# Fitting an antibody to a DUF2007 protein

An arginine sits on a strand of this target, just ahead of a loop rich in leucine and aromatic residues, putting a positive charge beside a greasy patch. The target is a bacterial DUF2007 domain-containing protein, and the binder is an antibody Fv.

Target: MDEKLVTISTHGTIMDAEIEKSLLESEGIEGFIRNLFANALYPGLLGEVELQVREEDVEKALVALGR

Starting design: VH: EVQLQESGPSLVKPSQTLSLTCSVTGVSISSFDWNWIRKFPGNKFEYMGYIQSEGNLDYNPSLKSRISFTRDTSKNQFYLKLNSVTTEDTATYYCAISEGAIWGAGTTVTVSS VL: DVVMTQSPVSLPVSLGDQASISCRSSQSLLAIYVGTRLHWFLQKPGQSPKLLIYKVSNRFSGVPDRFSGSGSGTDFTFKISRVEAEDLGVYFCFQGQESPYTFGGGTKLEIK

Predicted structure:
Amino acid sequence: MDEKLVTISTHGTIMDAEIEKSLLESEGIEGFIRNLFANALYPGLLGEVELQVREEDVEKALVALGR
Amino acid sequence: EVQLQESGPSLVKPSQTLSLTCSVTGVSISSFDWNWIRKFPGNKFEYMGYIQSEGNLDYNPSLKSRISFTRDTSKNQFYLKLNSVTTEDTATYYCAISEGAIWGAGTTVTVSS
Amino acid sequence: DVVMTQSPVSLPVSLGDQASISCRSSQSLLAIYVGTRLHWFLQKPGQSPKLLIYKVSNRFSGVPDRFSGSGSGTDFTFKISRVEAEDLGVYFCFQGQESPYTFGGGTKLEIK
Repeated sequence: MDEKLVTISTHGTIMDAEIEKSLLESEGIEGFIRNLFANALYPGLLGEVELQVREEDVEKALVALGR
Repeated sequence: EVQLQESGPSLVKPSQTLSLTCSVTGVSISSFDWNWIRKFPGNKFEYMGYIQSEGNLDYNPSLKSRISFTRDTSKNQFYLKLNSVTTEDTATYYCAISEGAIWGAGTTVTVSS
Repeated sequence: DVVMTQSPVSLPVSLGDQASISCRSSQSLLAIYVGTRLHWFLQKPGQSPKLLIYKVSNRFSGVPDRFSGSGSGTDFTFKISRVEAEDLGVYFCFQGQESPYTFGGGTKLEIK
């Protein structure tokens, strides 16, 4: 069963989120991209691309991203 | 324009499995989060769960032993199965995109002998 | 589970009045890296719910500016500055912050 996913950063584009996801994966941390409320779906809707990790990985992920 | 339409039986007998389909037009279902939500008599909503664009699932723990979501990206359809229904599962069932940005029209399901 | 408590349950108003609806969560909806996913919906009789306000204070596309939302933490407020007849229905708050996501019990807006 999957653990709870926690958002650790948000980005303006999928590309920026993929860059951070790749960094996490190089450190052995699985990242998950969530594109909630994307602008392209509805004009005027403000949304951001989220990068998520499993709850157990939050602290390791923040260290890996220098946060 | 994004449109969602639920379909399935309007009457299900107790102990049977309820199966519903959400048909989506206007976007690819692989690009967003998709939700099932139901409204009981008396204006009480229950969030049943979601499937994320990458395929990760989250089910309401109250339903976890009985519920499953699947999708068929080639048909652009998202599915609900709810096993072992009782009269307490009588509700209007909705599918929705992105935590309710757009909802389907809803389909009323009655569980009765 | 996060319990969302709305008040009032029923809100009779005259056309042109301001309406105010409260939503309280049983735990804080603050988050370090994301905005607060507190949304407001309207369900008119015979219709599916429609999103009005997302992430506390943002109006969804096509929603008139007489609708607004505010709040933080556990206390959230939805307001209509001048009620119109088309605003009748049941208003729900919703949190998408902590799974399982939960709805408030609803506030029925009625014209006297």

Numbering runs sequentially along each chain. All structures and binding effects here are computed, and none has been tested experimentally.

At the start, heavy-chain D33 and E99 form salt bridges with that arginine, target R34, while both chains touch the neighboring loop. Each candidate is made from, and compared with, the best design so far, called the parent.

## Candidate 1

Do heavy-chain E54Y, L57Y and S98N, with light-chain F60G, improve the binder? It appears so in the prediction, and this becomes the parent.

Heavy-chain Y54 gives up a salt bridge with target K21 but packs against target F32 and I33. Heavy-chain Y57 reaches target M1 and D2, and heavy-chain N98 hydrogen-bonds to the backbone of target L36. These additions plausibly outweigh losses such as light-chain F60's contact with target Y42 and L45, though no edit is isolated.

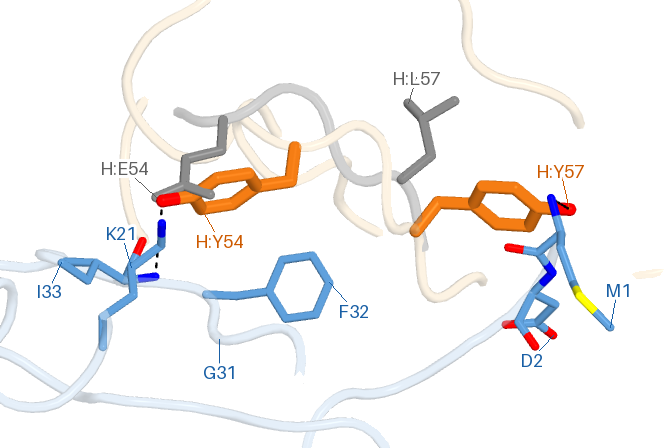
Heavy-chain E54Y and L57Y near target M1, D2, K21, F32 and I33, with old side chains gray, new ones orange and target residues blue. Throughout, dashed lines are the polar contacts of just the one model drawn; the text counts only contacts that most of the models share.

## Candidate 2

Do heavy-chain F32L and light-chain Y101R reduce binding? Yes, they are predicted to, so the parent stays.

The candidate has no reliable pose to inspect. In the parent, heavy-chain F32 lies against target A38 and L41, which leucine may cover less well. Light-chain Y101 grazes target R34, which could repel a new arginine.

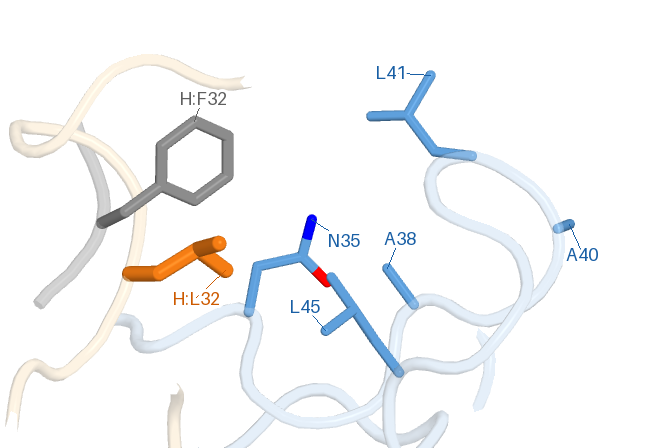
Heavy-chain F32L near target A38 and L41.

## Candidate 3

Is heavy-chain E99D with light-chain H39S and S61A a gain, a loss or neutral? A large predicted loss, and the edits are dropped.

In the parent, heavy-chain E99 touches target L36, light-chain H39 rests against target F37, and light-chain S61 brushes target P43. All three replacements are smaller and may leave gaps along the loop, but the pose is too uncertain to tell.

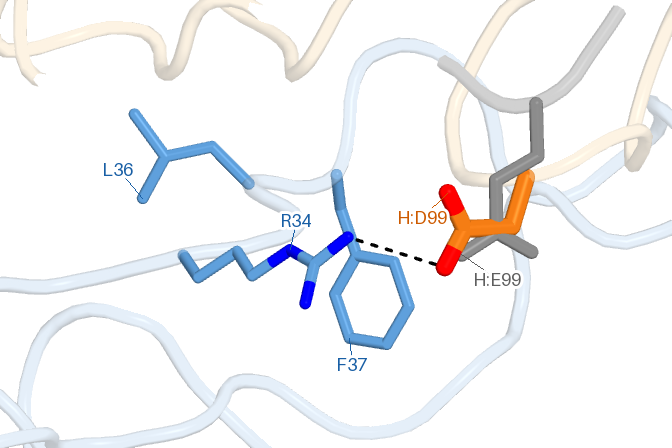
Heavy-chain E99D near target R34, L36 and F37.

## Candidate 4

Do heavy-chain D33S, Y59F and E99N, with light-chain Y33F, weaken or strengthen binding? They weaken predicted binding sharply, and the parent stands.

No dependable pose emerges. Serine cannot replace heavy-chain D33's salt bridge, and E99N removes another acid near target R34, possibly leaving that charge without a partner. Light-chain Y33, which lines target T7 through T10, also loses its hydroxyl. Heavy-chain Y59 has no steady contact to lose.

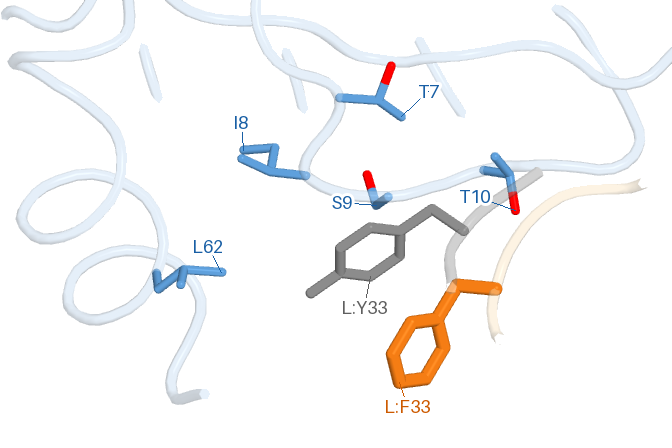
Light-chain Y33F laid onto the parent's pose, beside target T7, I8, S9 and T10.

## Candidate 5

Does binding rise after heavy-chain D33E and Q52N? Yes, predicted binding rises, and both edits are carried forward.

Heavy-chain E33 keeps the salt bridge with target R34 and also packs against it, while heavy-chain E99 regains its own starting bridge to R34. Heavy-chain N52 loses a hydrogen bond to target Q52 and only skims target L5. Glutamate's extra reach is a plausible explanation, although the edits come together.

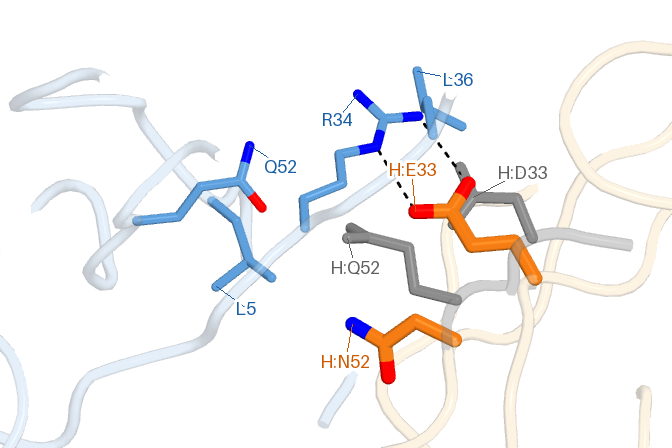
Heavy-chain D33E and Q52N near target L5, R34, L36 and Q52.

## Candidate 6

Does heavy-chain N56L improve the binder? The prediction suggests it does, giving a new parent.

Asparagine already touches target L5 and F32. Leucine keeps both and adds target M1. This edit stands alone, so the credit is its own, probably because a hydrocarbon side chain suits these nonpolar neighbors better than an amide.

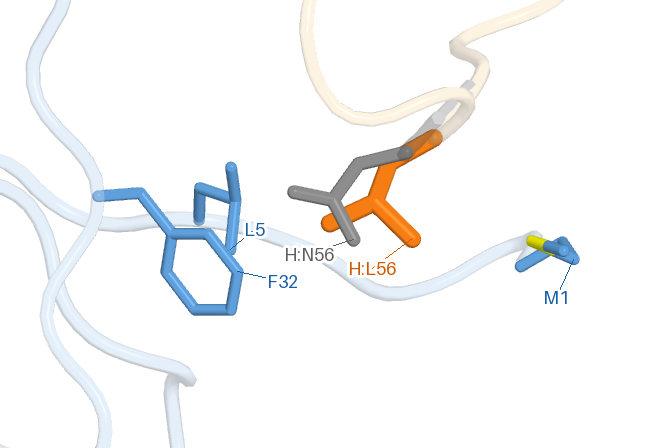
Heavy-chain N56L beside target M1, L5 and F32.

## Candidate 7

Do heavy-chain E33P and light-chain R37F and Y54R reduce binding? Yes, predicted binding falls steeply, and none is kept.

The pose becomes uncertain. The edits remove heavy-chain E33's salt bridge to target R34 and light-chain R37's bridges to target E48 and E50. They also put a charge where light-chain Y54 meets target F37, Y42 and P43. Any of these could be costly.

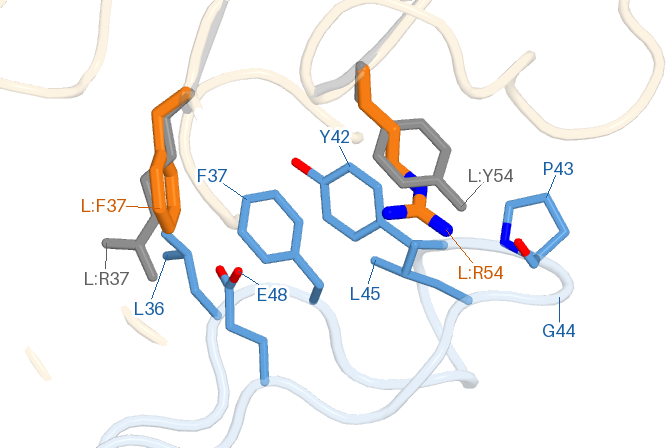
Light-chain Y54R and R37F laid onto the parent's pose, near target F37, Y42, P43 and E48.

## Candidate 8

Do heavy-chain E33P and light-chain Y101D amount to a gain, a loss or no change? A large computed loss, so the parent remains.

In the parent, both positions hold target R34, the glutamate by a salt bridge and the tyrosine by a hydrogen bond. Proline has no charge and constrains the backbone, and the new aspartate may be too short to compensate. Without a trustworthy pose, this remains inference.

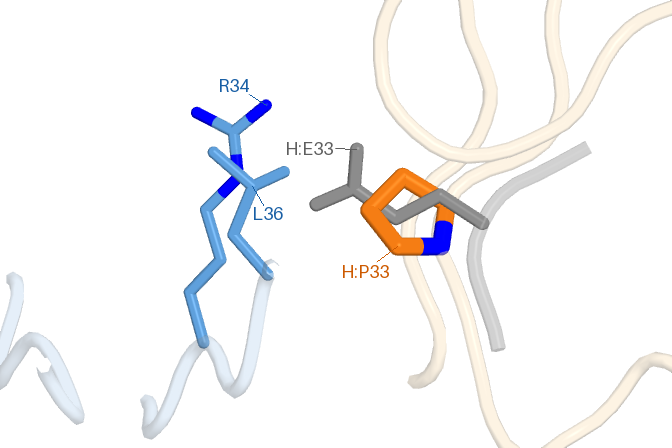
Heavy-chain E33P near target R34 and L36.

## Candidate 9

Do heavy-chain E33D and light-chain V34E weaken or strengthen binding? They are predicted to weaken it greatly and are discarded.

Heavy-chain D33 still forms a salt bridge with target R34, though it no longer packs against it. Light-chain V34 sits against target E48 and E50, whereas its replacement touches target T7 instead, and light-chain G35 loses its backbone bond to E48. Since aspartate serves at heavy-chain 33 in earlier parents, repulsion between glutamates is the likelier problem.

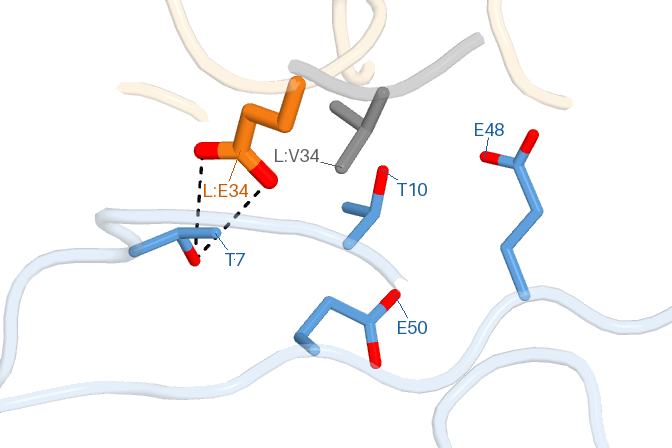
Light-chain V34E near target T7, E48 and E50.

## Candidate 10

Does binding rise with heavy-chain L56N, Y57L and N98D plus light-chain G60F? No, it falls in the prediction, and the parent is unchanged.

Light-chain F60 recovers target Y42 and L45, but heavy-chain positions 56 and 57 loosen their hold on target M1. Heavy-chain D98 bonds to the backbone of target F37 while losing N98's links to target L41 and Y42. Undoing the helpful N56L probably contributes, and a charge may suit the greasy loop poorly.

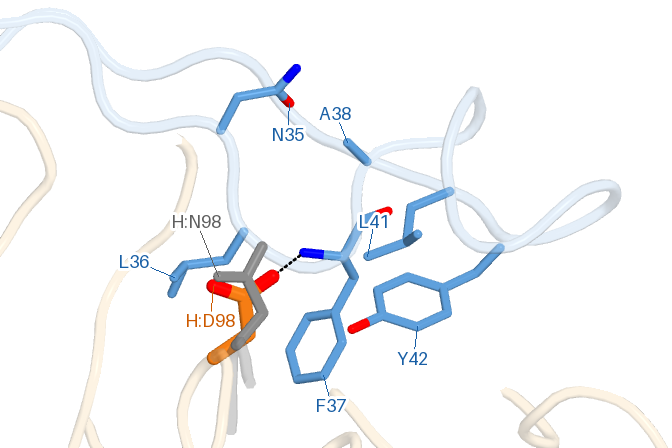
Heavy-chain N98D near target L36, F37, L41 and Y42.

## Candidate 11

Is the binder improved by light-chain V34Q and Y54F? It appears not; modeled binding worsens, and neither edit is kept.

Light-chain F54 still meets target F37 and Y42 but lacks the hydroxyl that bonds to the backbone of target P43. Light-chain Q34 only grazes target E48 and E50, and nearby light-chain R37 loses its salt bridges to both. That disturbance of CDR-L1 may account for the decline.

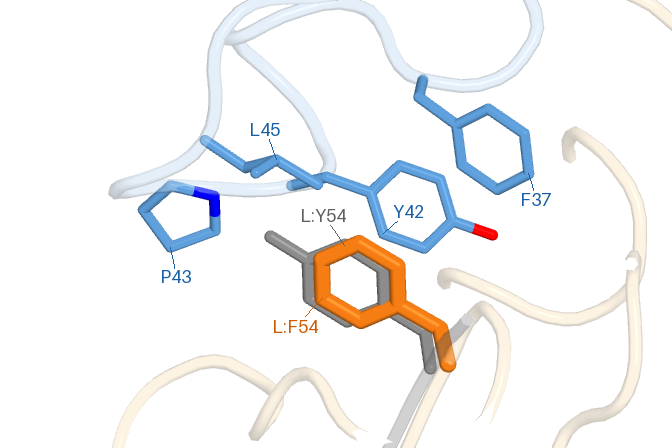
Light-chain Y54F near target F37, Y42, P43 and L45.

## Candidate 12

Do heavy-chain G55Y and Y57L, with light-chain G35T and Y54T, reduce binding? Yes, by a wide predicted margin, so the parent holds.

The pose shifts, and no edited position keeps a steady contact. Bonds from heavy-chain 57 to target M1, light-chain 35 to target E48 and light-chain 54 to target P43 all disappear. Glycine permits backbone shapes that other residues resist, so the glycine replacements may distort their loops.

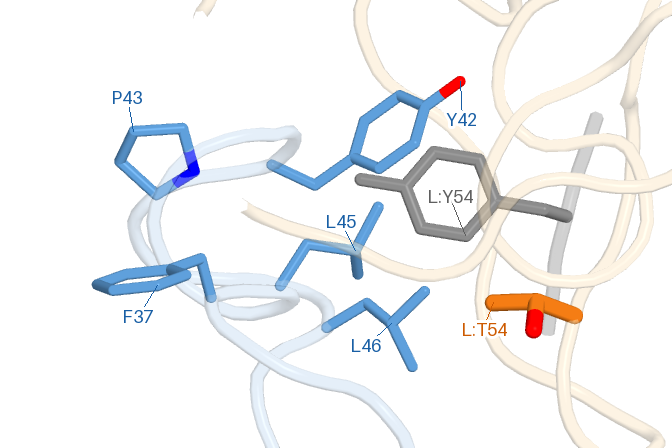
Light-chain Y54T near target F37, Y42 and P43.

## Candidate 13

Is heavy-chain Y54L with light-chain Y33G and V34H a gain, a loss or neutral? A large predicted loss, and all three are set aside.

There is no convincing pose. In the parent, heavy-chain Y54 covers target F32 and I33, light-chain Y33 lines target T7 through T10, and light-chain V34 fits against target E48 and E50. Removing both rings probably costs packing surface, and histidine may crowd the valine's spot.

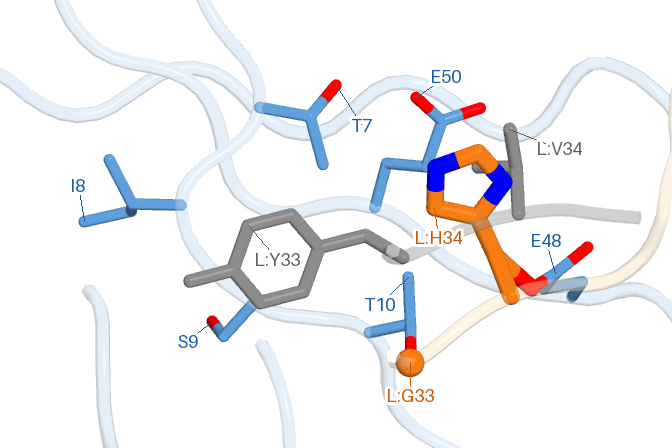
Light-chain Y33G and V34H near target T7 through T10, E48 and E50.

## Candidate 14

Do heavy-chain Y57H and light-chain Y54T weaken or strengthen binding? Neither; predicted binding is about steady, and the parent is retained.

Heavy-chain H57 still touches target M1. Light-chain T54 keeps target F37 and Y42 without the bond to P43, while light-chain N58 picks up target L45. That bond thus seems dispensable, which points toward the other edits in candidates 11 and 12.

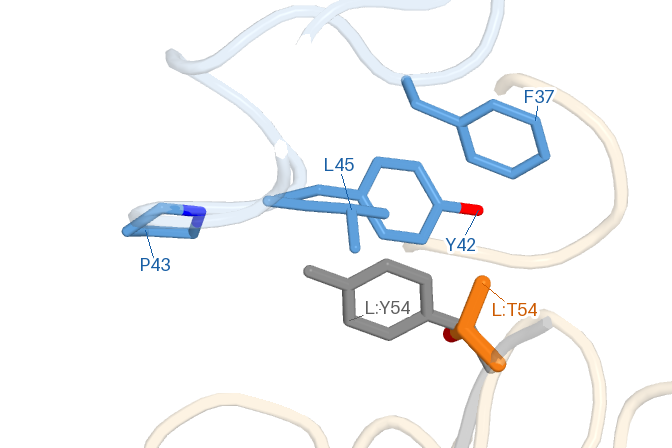
Light-chain Y54T beside target F37, Y42, P43 and L45.

## Candidate 15

Does binding rise after heavy-chain I97V and E99N? Yes, computed binding rises, and this becomes the parent.

Heavy-chain V97 touches target L41 as isoleucine does. Heavy-chain N99 gives up the salt bridge with target R34 and only brushes R34, L36 and Y42. The contacts do not explain the gain. Unlike in candidate 4, however, an acid remains at heavy-chain 33, which may be enough for R34.

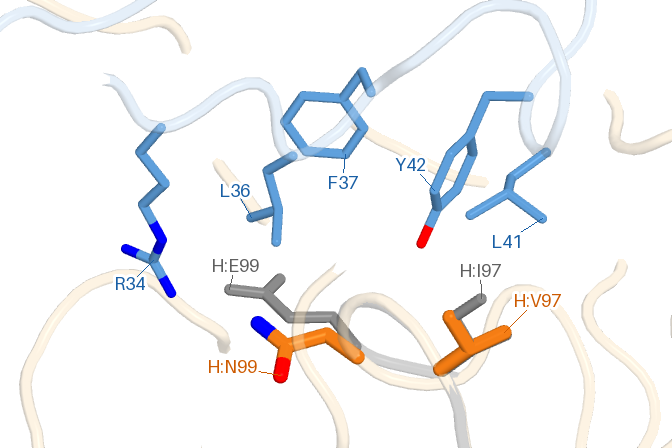
Heavy-chain E99N and I97V near target R34, L36, L41 and Y42.

## Candidate 16

Do heavy-chain D58K and Y59R, with light-chain I32K, improve the binder? It appears so in the model, and the edits are kept.

Heavy-chain D58 lies near the like charge of target D2, while its replacement, lysine, packs against target E3. Heavy-chain R59 turns a glancing contact with D2 into a salt bridge and a backbone hydrogen bond. Light-chain 32 has no steady contact before or after. Better charge matching with the acidic N-terminus is the likely reason.

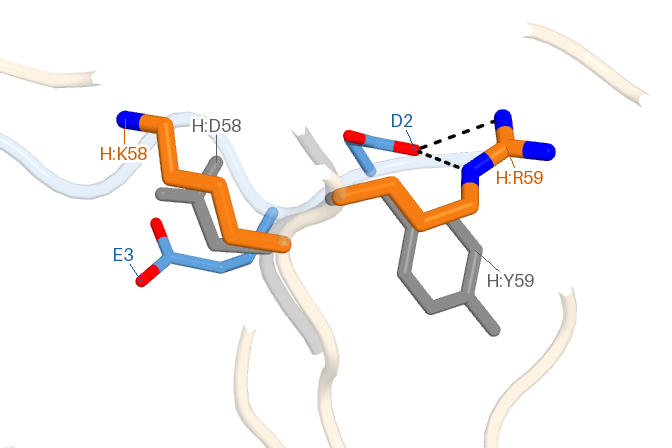
Heavy-chain Y59R and D58K beside target D2 and E3.

## What this target wants

Candidate 16 is the best design overall, with a confidently modeled interface and predicted binding far better than the start's.

Final design: VH: EVQLQESGPSLVKPSQTLSLTCSVTGVSISSFEWNWIRKFPGNKFEYMGYINSYGLYKRNPSLKSRISFTRDTSKNQFYLKLNSVTTEDTATYYCAVNNGAIWGAGTTVTVSS VL: DVVMTQSPVSLPVSLGDQASISCRSSQSLLAKYVGTRLHWFLQKPGQSPKLLIYKVSNRGSGVPDRFSGSGSGTDFTFKISRVEAEDLGVYFCFQGQESPYTFGGGTKLEIK

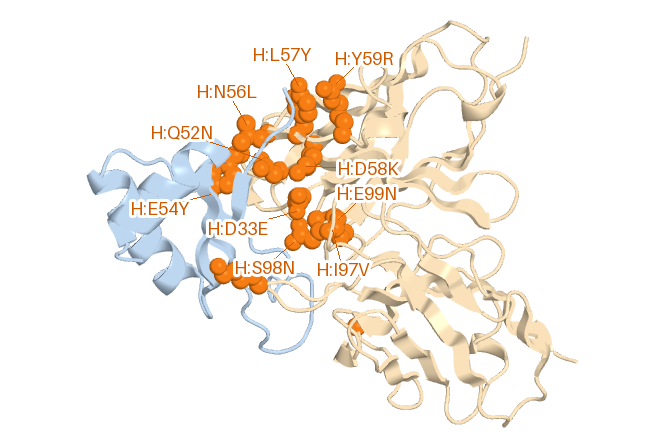
The final complex, with the target pale blue, the binder pale orange and side chains that differ from the start as orange spheres.

The predictions favor an acid at heavy-chain 33 facing target R34, with glutamate in the best design and light-chain Y101 adding a hydrogen bond. Heavy-chain 99 can then be neutral. They also favor positive charge at heavy-chain 58 and 59 for target D2 and E3, and at light-chain 37 for target E48 and E50, beside a compact, nonpolar light-chain V34.

For packing, they favor leucine at heavy-chain 56, the only edit tested alone, and rings at heavy-chain 54 over target F32 and light-chain 33 along target T7 through T10. The greasy loop is held by heavy-chain F32 and N98 and light-chain H39 and Y54, though light-chain 54 can tolerate threonine.

They disfavor removing the acid at heavy-chain 33, adding one at light-chain 34, placing another arginine by target R34, and replacing the glycines at heavy-chain 55 and light-chain 35. Each of these warnings comes from combined edits, so the individual costs remain uncertain.